# Substitutions in a nanobody directed at the transcription antiterminator LicT

The target, LicT from Dorea (possibly a single domain of it): MHIVSAELGNGSNVDVNKITKLINAVLQIVRIHFKIEFNEKSISYERFLTHLKFFATRVFDNTIYQDSMQEIYKVLIEENEYAYSGVRKIVEYIEKQYSYKLTIDERLYLLIHIKRILDEQSE

The starting design, a 118-residue nanobody: EVQLVESGGGLVQPGGSLRLSCAASDYTFDDIIFGWYRQAPGKGREFVAAIALSISTVYADSVKGRFTISRDNSKNTVYLQMNSLRAEDTAVYYCAAFYEGPIMRLYWGQGTQVTVSS

Backbone model:
């Protein structure tokens, strides 16, 4: 189990074990959905883990951020539908398990990280 | 913390060209998405172009075919090549980076003025 230690913001009361569990669940969704194994030595994997750490913190803090990238959202999704199918699985899991509705920006960054990882698999 | 510095603005005649640059610095996690926005006097800030994943680009309809966004990752610099400029392109142009830290927000440069007049 390869989990980067979470960096928690001041005033956060988030349980590190809950963050780790969430991150591992998302990683499993990606592995299973795309039928891949992560290259855990890659920079893209490290960046994805770091993003998931911040994402998990937001889920447990129940913090809602203002969307700021709506103009490019639809085009990026349309251009990357295969990768976005994995994002949809993550959204479904998180909404069901944690009652957390991902913002458009959160979906966009999951898409970007997953796309990078998938592109490295075919290279 | 991301710092963005725009350059390349100026006065140009209709039909002319300008190339804007945006140098990014001081980030630990990549600003994966860069964008250009612009604000004309008396109007809200509007989207111009964005680049993500170094190869995915999106343009506002009003600039498609005339503007090209590109990125030089070795220099952490984003460019906006503006061709066939029109008076309606007159605005302050802002570089933006979407930072993926604990707080997801856009970071903005100070802006560079582009004026298109005969």
């Amino acid at each position: 189990m390869h989990i980067v230690s979470a960096e928690l913001g001041n005033g956060s009361n988030v349980d590190v074990n809950k963050i780790t569990k969430l991150i591992n669940a998302v990683l499993q969704i990606v592995r299973i959905h795309f039928k891949i194994e992560f290259n855990e030595k890659s920079i893209s994997y490290e960046r994805f883990l770091t993003h998931l750490k911040f994402f998990a913190t937001r889920v447990f803090d129940n913090t809602i951020y203002q969307d700021s990238m709506q103009e490019i959202y639809k085009v990026l999704i349309e251009e990357n539908e295969y990768a976005y199918s994995g994002v949809r699985k993550i959204v479904e899991y998180i909404e069901k398990q944690y009652s957390y509705k991902l913002t458009i920006d959160e979906r966009l960054y999951l898409l970007i990280h997953i796309k990078r990882i998938l592109d490295e698999q075919s290279e | 913390e991301v710092q963005l510095v725009e350059s390349g603005g100026g006065l140009v005649q209709p039909g002319g060209s300008l190339r804007l640059s945006c140098a990014a610095s001081d980030y630990t996690f990549d600003d994966i998405i860069f964008g250009w926005y612009r604000q004309a006097p008396g109007k809200g800030r509007e989207f111009v172009a964005a680049i993500a994943l170094s190869i995915s680009t999106v343009y506002a309809d009003s600039v498609k075919g005339r503007f090209t966004i590109s990125r030089d990752n070795s220099k952490n610099t984003v460019y906006l090549q503006m061709n066939s400029l029109r008076a309606e392109d007159t605005a302050v142009y802002y570089c933006a980076a979407f930072y993926e830290g604990p707080i997801m927000r856009l970071y903005w440069g100070q802006g560079t003025q582009v004026t298109v007049s005969s």

The site is largely helical. The binder's CDR2 and framework F47 cover a nonpolar patch around target I72, V75, L76 and I112. CDR3 lies across target F54, R58 and Y109 and reaches the loop residues Y65, S68 and M69. In CDR1, I33 rests against target M69, L108, Y109 and I112, while D30 forms a salt bridge with target R47.

Every structure and binding outcome here is an in silico prediction rather than a measurement. Numbering is sequential along each chain and follows no antibody scheme. Each step builds on the current lead, the best design up to that point.

## Step 1: F98→S and L106→A

These CDR3 substitutions have a neutral influence on predicted binding, so the starting design stays the lead. F98 lies against target M69, D105 and Y109. Serine keeps the M69 contact and a backbone hydrogen bond to Y109, and adds a hydrogen bond to D105. Alanine at 106 loses target M69 and only grazes S68. The new polar contact may offset the lost packing.

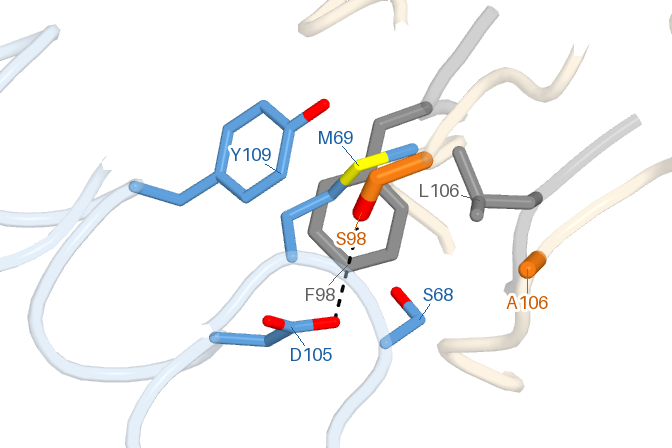
F98→S and L106→A near target S68, M69, D105 and Y109, with old side chains gray, new ones orange and target residues blue. In every panel, a dashed line is a polar contact in that particular model; the text follows the consensus of the predictions, so the two can differ.

## Step 2: D30→Y and P102→L

When this pair enters the current lead, modelled binding holds steady, and neither is kept. Tyrosine in CDR1 trades the salt bridge with target R47 for packing against R116. Leucine in CDR3 retains proline's contact with target F54 and extends to T57, with no net benefit.

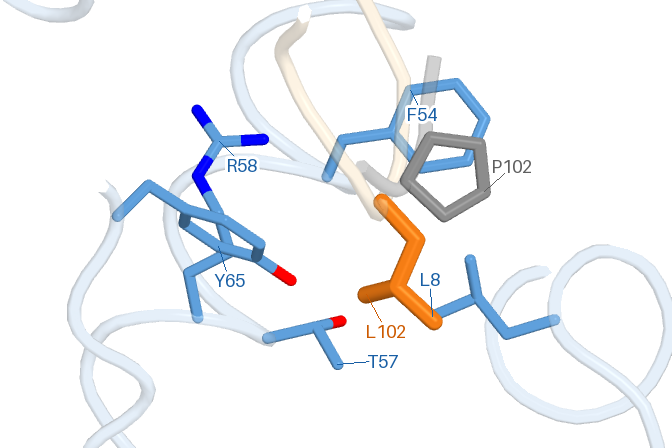
P102→L beside target F54, T57, R58 and Y65.

## Step 3: F98→H and E100→R

Carrying these CDR3 substitutions, the binder is predicted to be no different from the current lead, which stands. Histidine still packs against target D105 and Y109, leaves M69, and adds hydrogen bonds to Y109 and the D67 backbone. Arginine stays against target Y109 but loses glutamate's hydrogen bond to H113. Gains and losses may cancel.

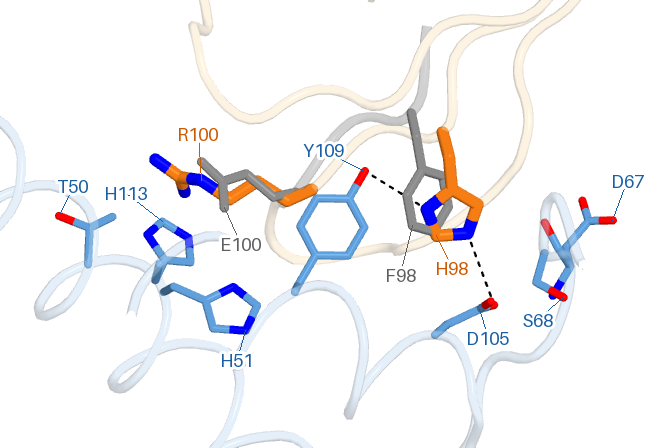
F98→H and E100→R among target H51, D67, D105, Y109 and H113.

## Step 4: D30→F and S56→D

This pair has little effect on computed binding and is set aside. Phenylalanine lies against target R47 in place of the salt bridge. In CDR2, where serine only brushes target L76 and E79, aspartate contacts L76 and pairs with K115. In effect, one salt bridge replaces another.

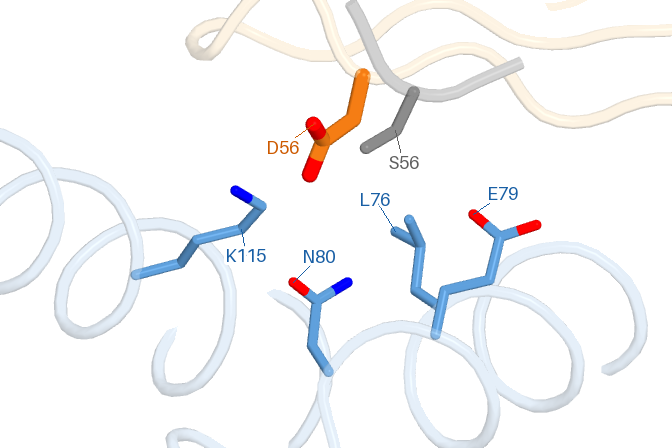
S56→D near target L76, E79, N80 and K115.

## Step 5: L53→R and L106→T

With these substitutions, predicted binding improves, and the design becomes the current lead. In CDR3, threonine replaces leucine's packing on target S68 and M69 with a hydrogen bond to S68, a natural partner for its hydroxyl. In CDR2, arginine gives up leucine's contact with target I112 and approaches R116, which should be repulsive.

Its neighbours gain, however: binder S54 bonds to the backbone of target I112 and touches R116, and binder I55 meets target L76. A resettled CDR2 may outweigh the contacts that binder F98 and E100 lose, though neither substitution can be credited alone.

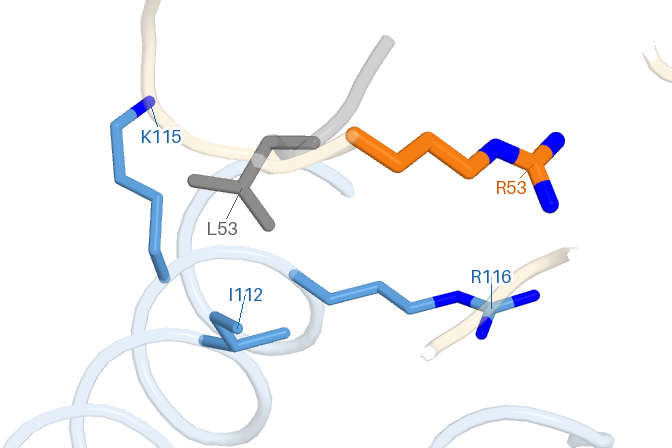
L53→R beside target I112, K115 and R116.

## Step 6: A52→V and I55→F

Carrying this CDR2 pair, the design is predicted to bind more strongly and takes over as the lead. Valine keeps alanine's contact with target I112. Phenylalanine retains isoleucine's contacts with target L76, N80, L111 and I112 and also reaches K115. The larger nonpolar side chains plausibly fill this patch better.

Binder S54 loses its new contacts, but R53 gains a backbone hydrogen bond with target R116, and binder E100 recovers its bond to target H113.

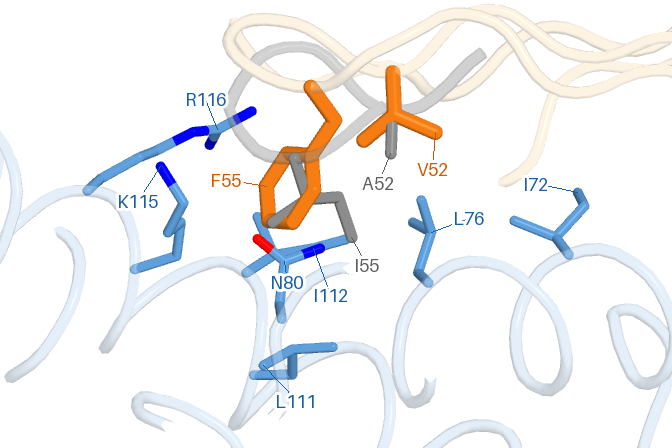
A52→V and I55→F among target L76, N80, L111, I112 and K115.

## Step 7: D30→T and R53→I

These substitutions disfavor binding in the model and are dropped. Threonine loses the salt bridge to target R47, and isoleucine loses arginine's packing and backbone hydrogen bond with target R116. Neither makes a steady contact of its own. Since D30 was replaced earlier without net cost, position 53 is the likelier cause.

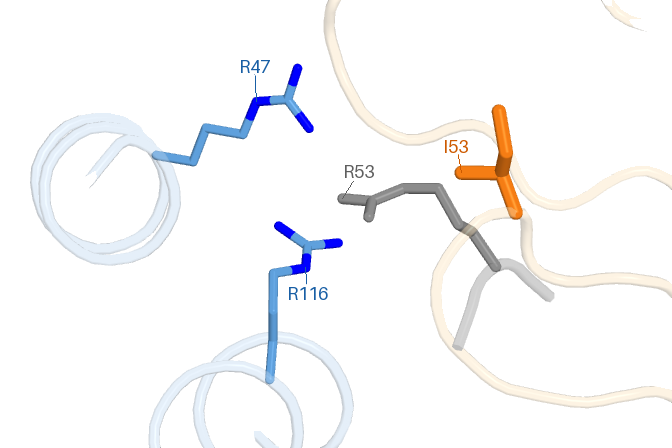
R53→I near target R47 and R116.

## Step 8: I33→A and R53→K

When these are introduced, predicted binding declines sharply, and the lead is unchanged. Alanine in CDR1 appears too short to reach target M69, Y109 and I112, all of which isoleucine touches. Lysine keeps a positive charge near target R47 and R116 but lacks arginine's packing and backbone hydrogen bond with R116. Either loss could account for the drop.

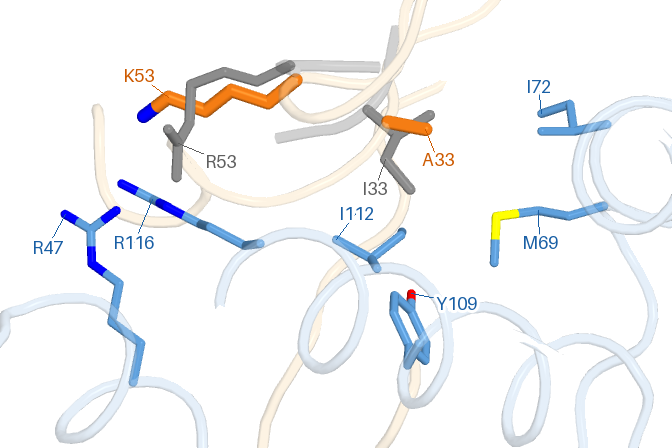
I33→A and R53→K with target R47, M69, Y109, I112 and R116.

## Step 9: I32→L and M104→L

With this pair, the design is a stronger predicted binder and becomes the current lead. Position 32 in CDR1 has no steady target contact before or after. In CDR3, leucine keeps methionine's packing against target R58, Y65, E106 and Y109, though a backbone hydrogen bond to Y65 goes.

Binder G101 and P102 gain backbone hydrogen bonds to target R58, while binder D30 loses its salt bridge. The less flexible leucine may help seat CDR3, but an indirect contribution from L32 remains possible.

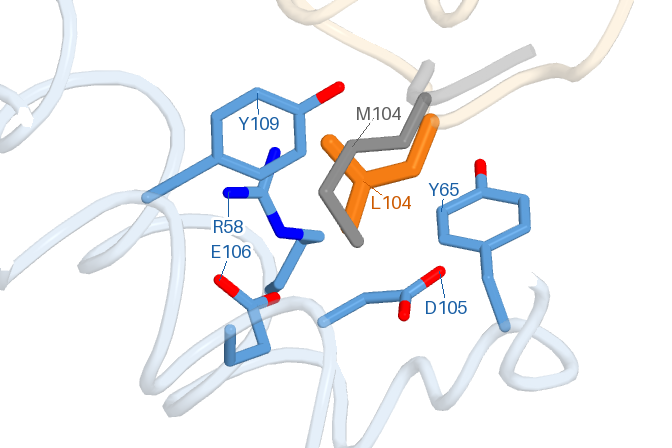
M104→L among target R58, Y65, E106 and Y109.

## Step 10: F29→E and I103→T

These substitutions disfavor predicted binding and are not retained. Neither residue at CDR1 position 29 touches the target steadily. In CDR3, threonine still meets target Y65, though it offers the ring less nonpolar surface. Farther away, binder I33 loses target M69, and binder R53 loses its bond to target R116. The local contacts do not readily explain the result.

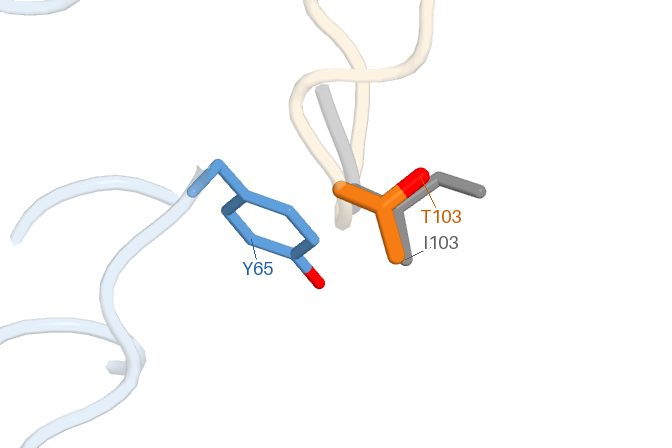
I103→T beside target Y65.

## Step 11: F98→L and I103→T

With this CDR3 pair, modelled binding falls steeply, so the lead stands. Leucine leaves target S68, keeps M69 and packs against D105 and Y109, while threonine again meets target Y65. Binder I33 loses target M69, binder V58 loses target L76, and binder L104 loses target Y65. Despite new CDR1 contacts, this suggests a wider shift to a poorer fit.

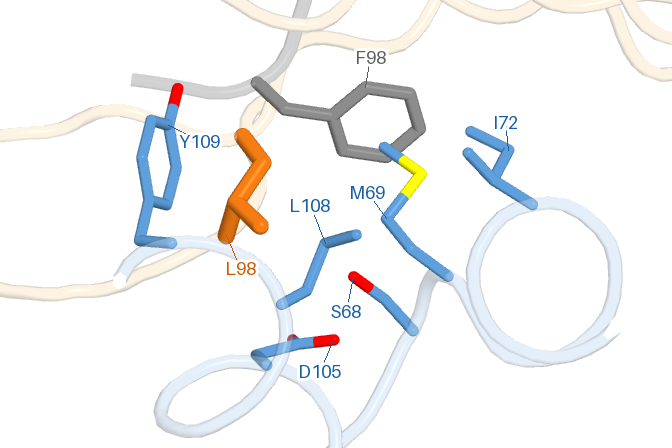
F98→L near target S68, M69, D105 and Y109.

## Step 12: D30→N and E100→G

Carrying these, the design is expected to bind about as well as the current lead and does not replace it. Position 30 makes no steady contact either way. Glycine sheds glutamate's hydrogen bonds to target H51 and H113, along with its packing, but binder G100 and Y99 both form backbone hydrogen bonds to target Y109. These may compensate, even though binder R53 loses its hold on target R116.

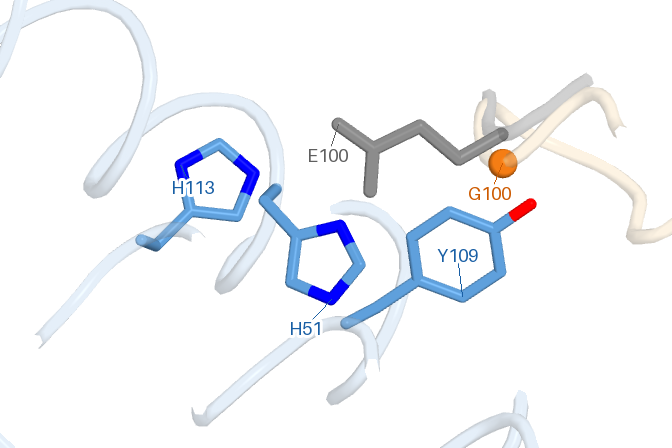
E100→G with target H51, Y109 and H113.

## Step 13: D31→I and F98→L

This pair works against predicted binding and is discarded. In CDR1, D31 forms salt bridges with target R47 and R116, whereas isoleucine makes no steady contact. Leucine at 98 keeps only target M69, losing S68 and the backbone bond to Y109. Removing an acid from between two arginines is plausibly costly, but F98→L may share the blame.

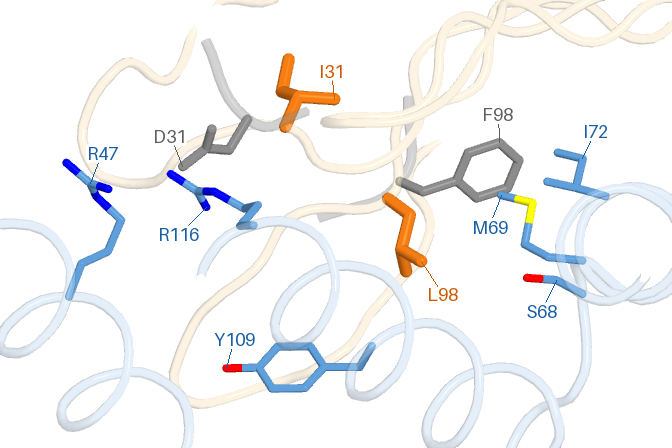
D31→I and F98→L with target R47, S68, M69, Y109 and R116.

## Step 14: F55→W and F98→N

When these are introduced, computed binding declines markedly, and both are rejected. Tryptophan keeps target L76 and K115 but loses N80 and I112, perhaps because it is too bulky to sit as phenylalanine does. Asparagine keeps target M69 and the backbone bond to Y109, and hydrogen-bonds to S68 instead of packing against it. Their separate effects are unresolved.

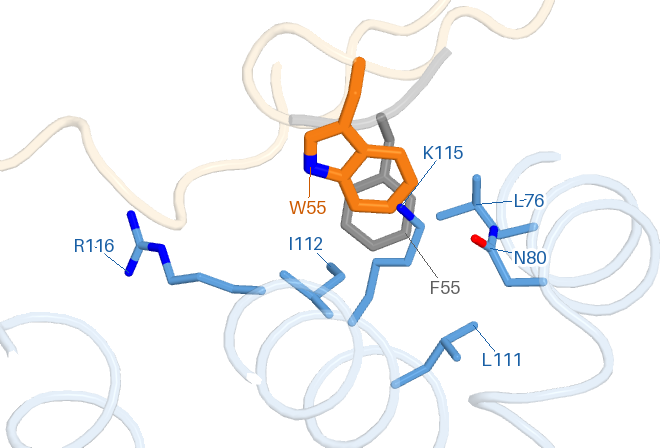
F55→W near target L76, N80, I112 and K115.

## Step 15: R53→F and F98→Y

Carrying this pair, the design is predicted to be a much weaker binder, and the lead stays. Phenylalanine packs against target I112 and R116 but lacks arginine's backbone hydrogen bond. Tyrosine adds target I72 to S68 and M69, yet loses the backbone bond to Y109. Binder D31 also loses its bridge to target R116, and binder F55 leaves target L76. The added packing seems insufficient to repay these losses.

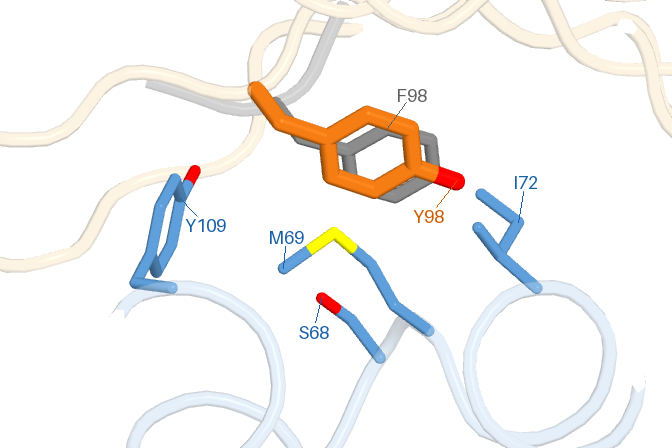
F98→Y among target S68, M69, I72 and Y109.

## The resulting design

The best design overall comes from step 9 and carries I32→L, A52→V, L53→R, I55→F, M104→L and L106→T. Its predicted binding is far better than the starting design's, and its interface is modelled with confidence.

Final sequence: EVQLVESGGGLVQPGGSLRLSCAASDYTFDDLIFGWYRQAPGKGREFVAAIVRSFSTVYADSVKGRFTISRDNSKNTVYLQMNSLRAEDTAVYYCAAFYEGPILRTYWGQGTQVTVSS

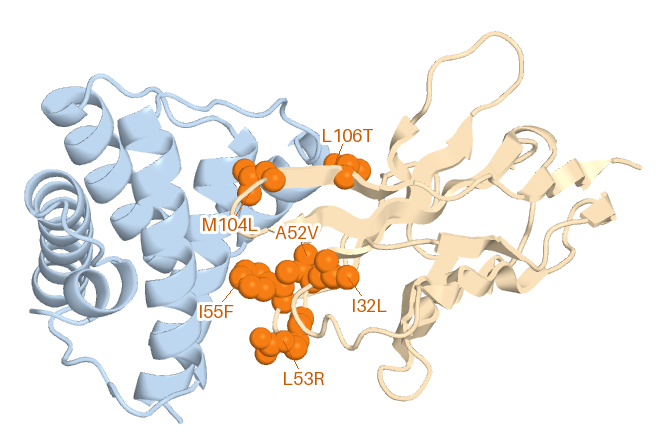
The final complex, with the target pale blue, the binder pale orange and side chains that differ from the start as orange spheres.

## What this target wants from a binder

Because substitutions came in pairs, preferences at single positions are inferences. The predictions favor nonpolar side chains over the target surface running from M69 through I72, V75 and L76 to I112, supplied by binder I33, F47, A50, V52, F55 and V58. Designs with alanine at 33 or tryptophan at 55 fare much worse.

Beside target R47 and R116, they favor aspartate at binder 31 and, despite the like charge, arginine at 53. Designs replacing that arginine with isoleucine, lysine or phenylalanine all decline.

In CDR3, they favor nonpolar I103 and L104 against target Y65, backbone hydrogen bonds from binder 101 and 102 to target R58, and a hydroxyl at binder 106 for target S68. Threonine at 103 is best avoided. Binder position 98 depends on context: serine and histidine are tolerated in the starting design, but every later variant replacing phenylalanine does worse. Binder positions 30 and 100 appear the most forgiving.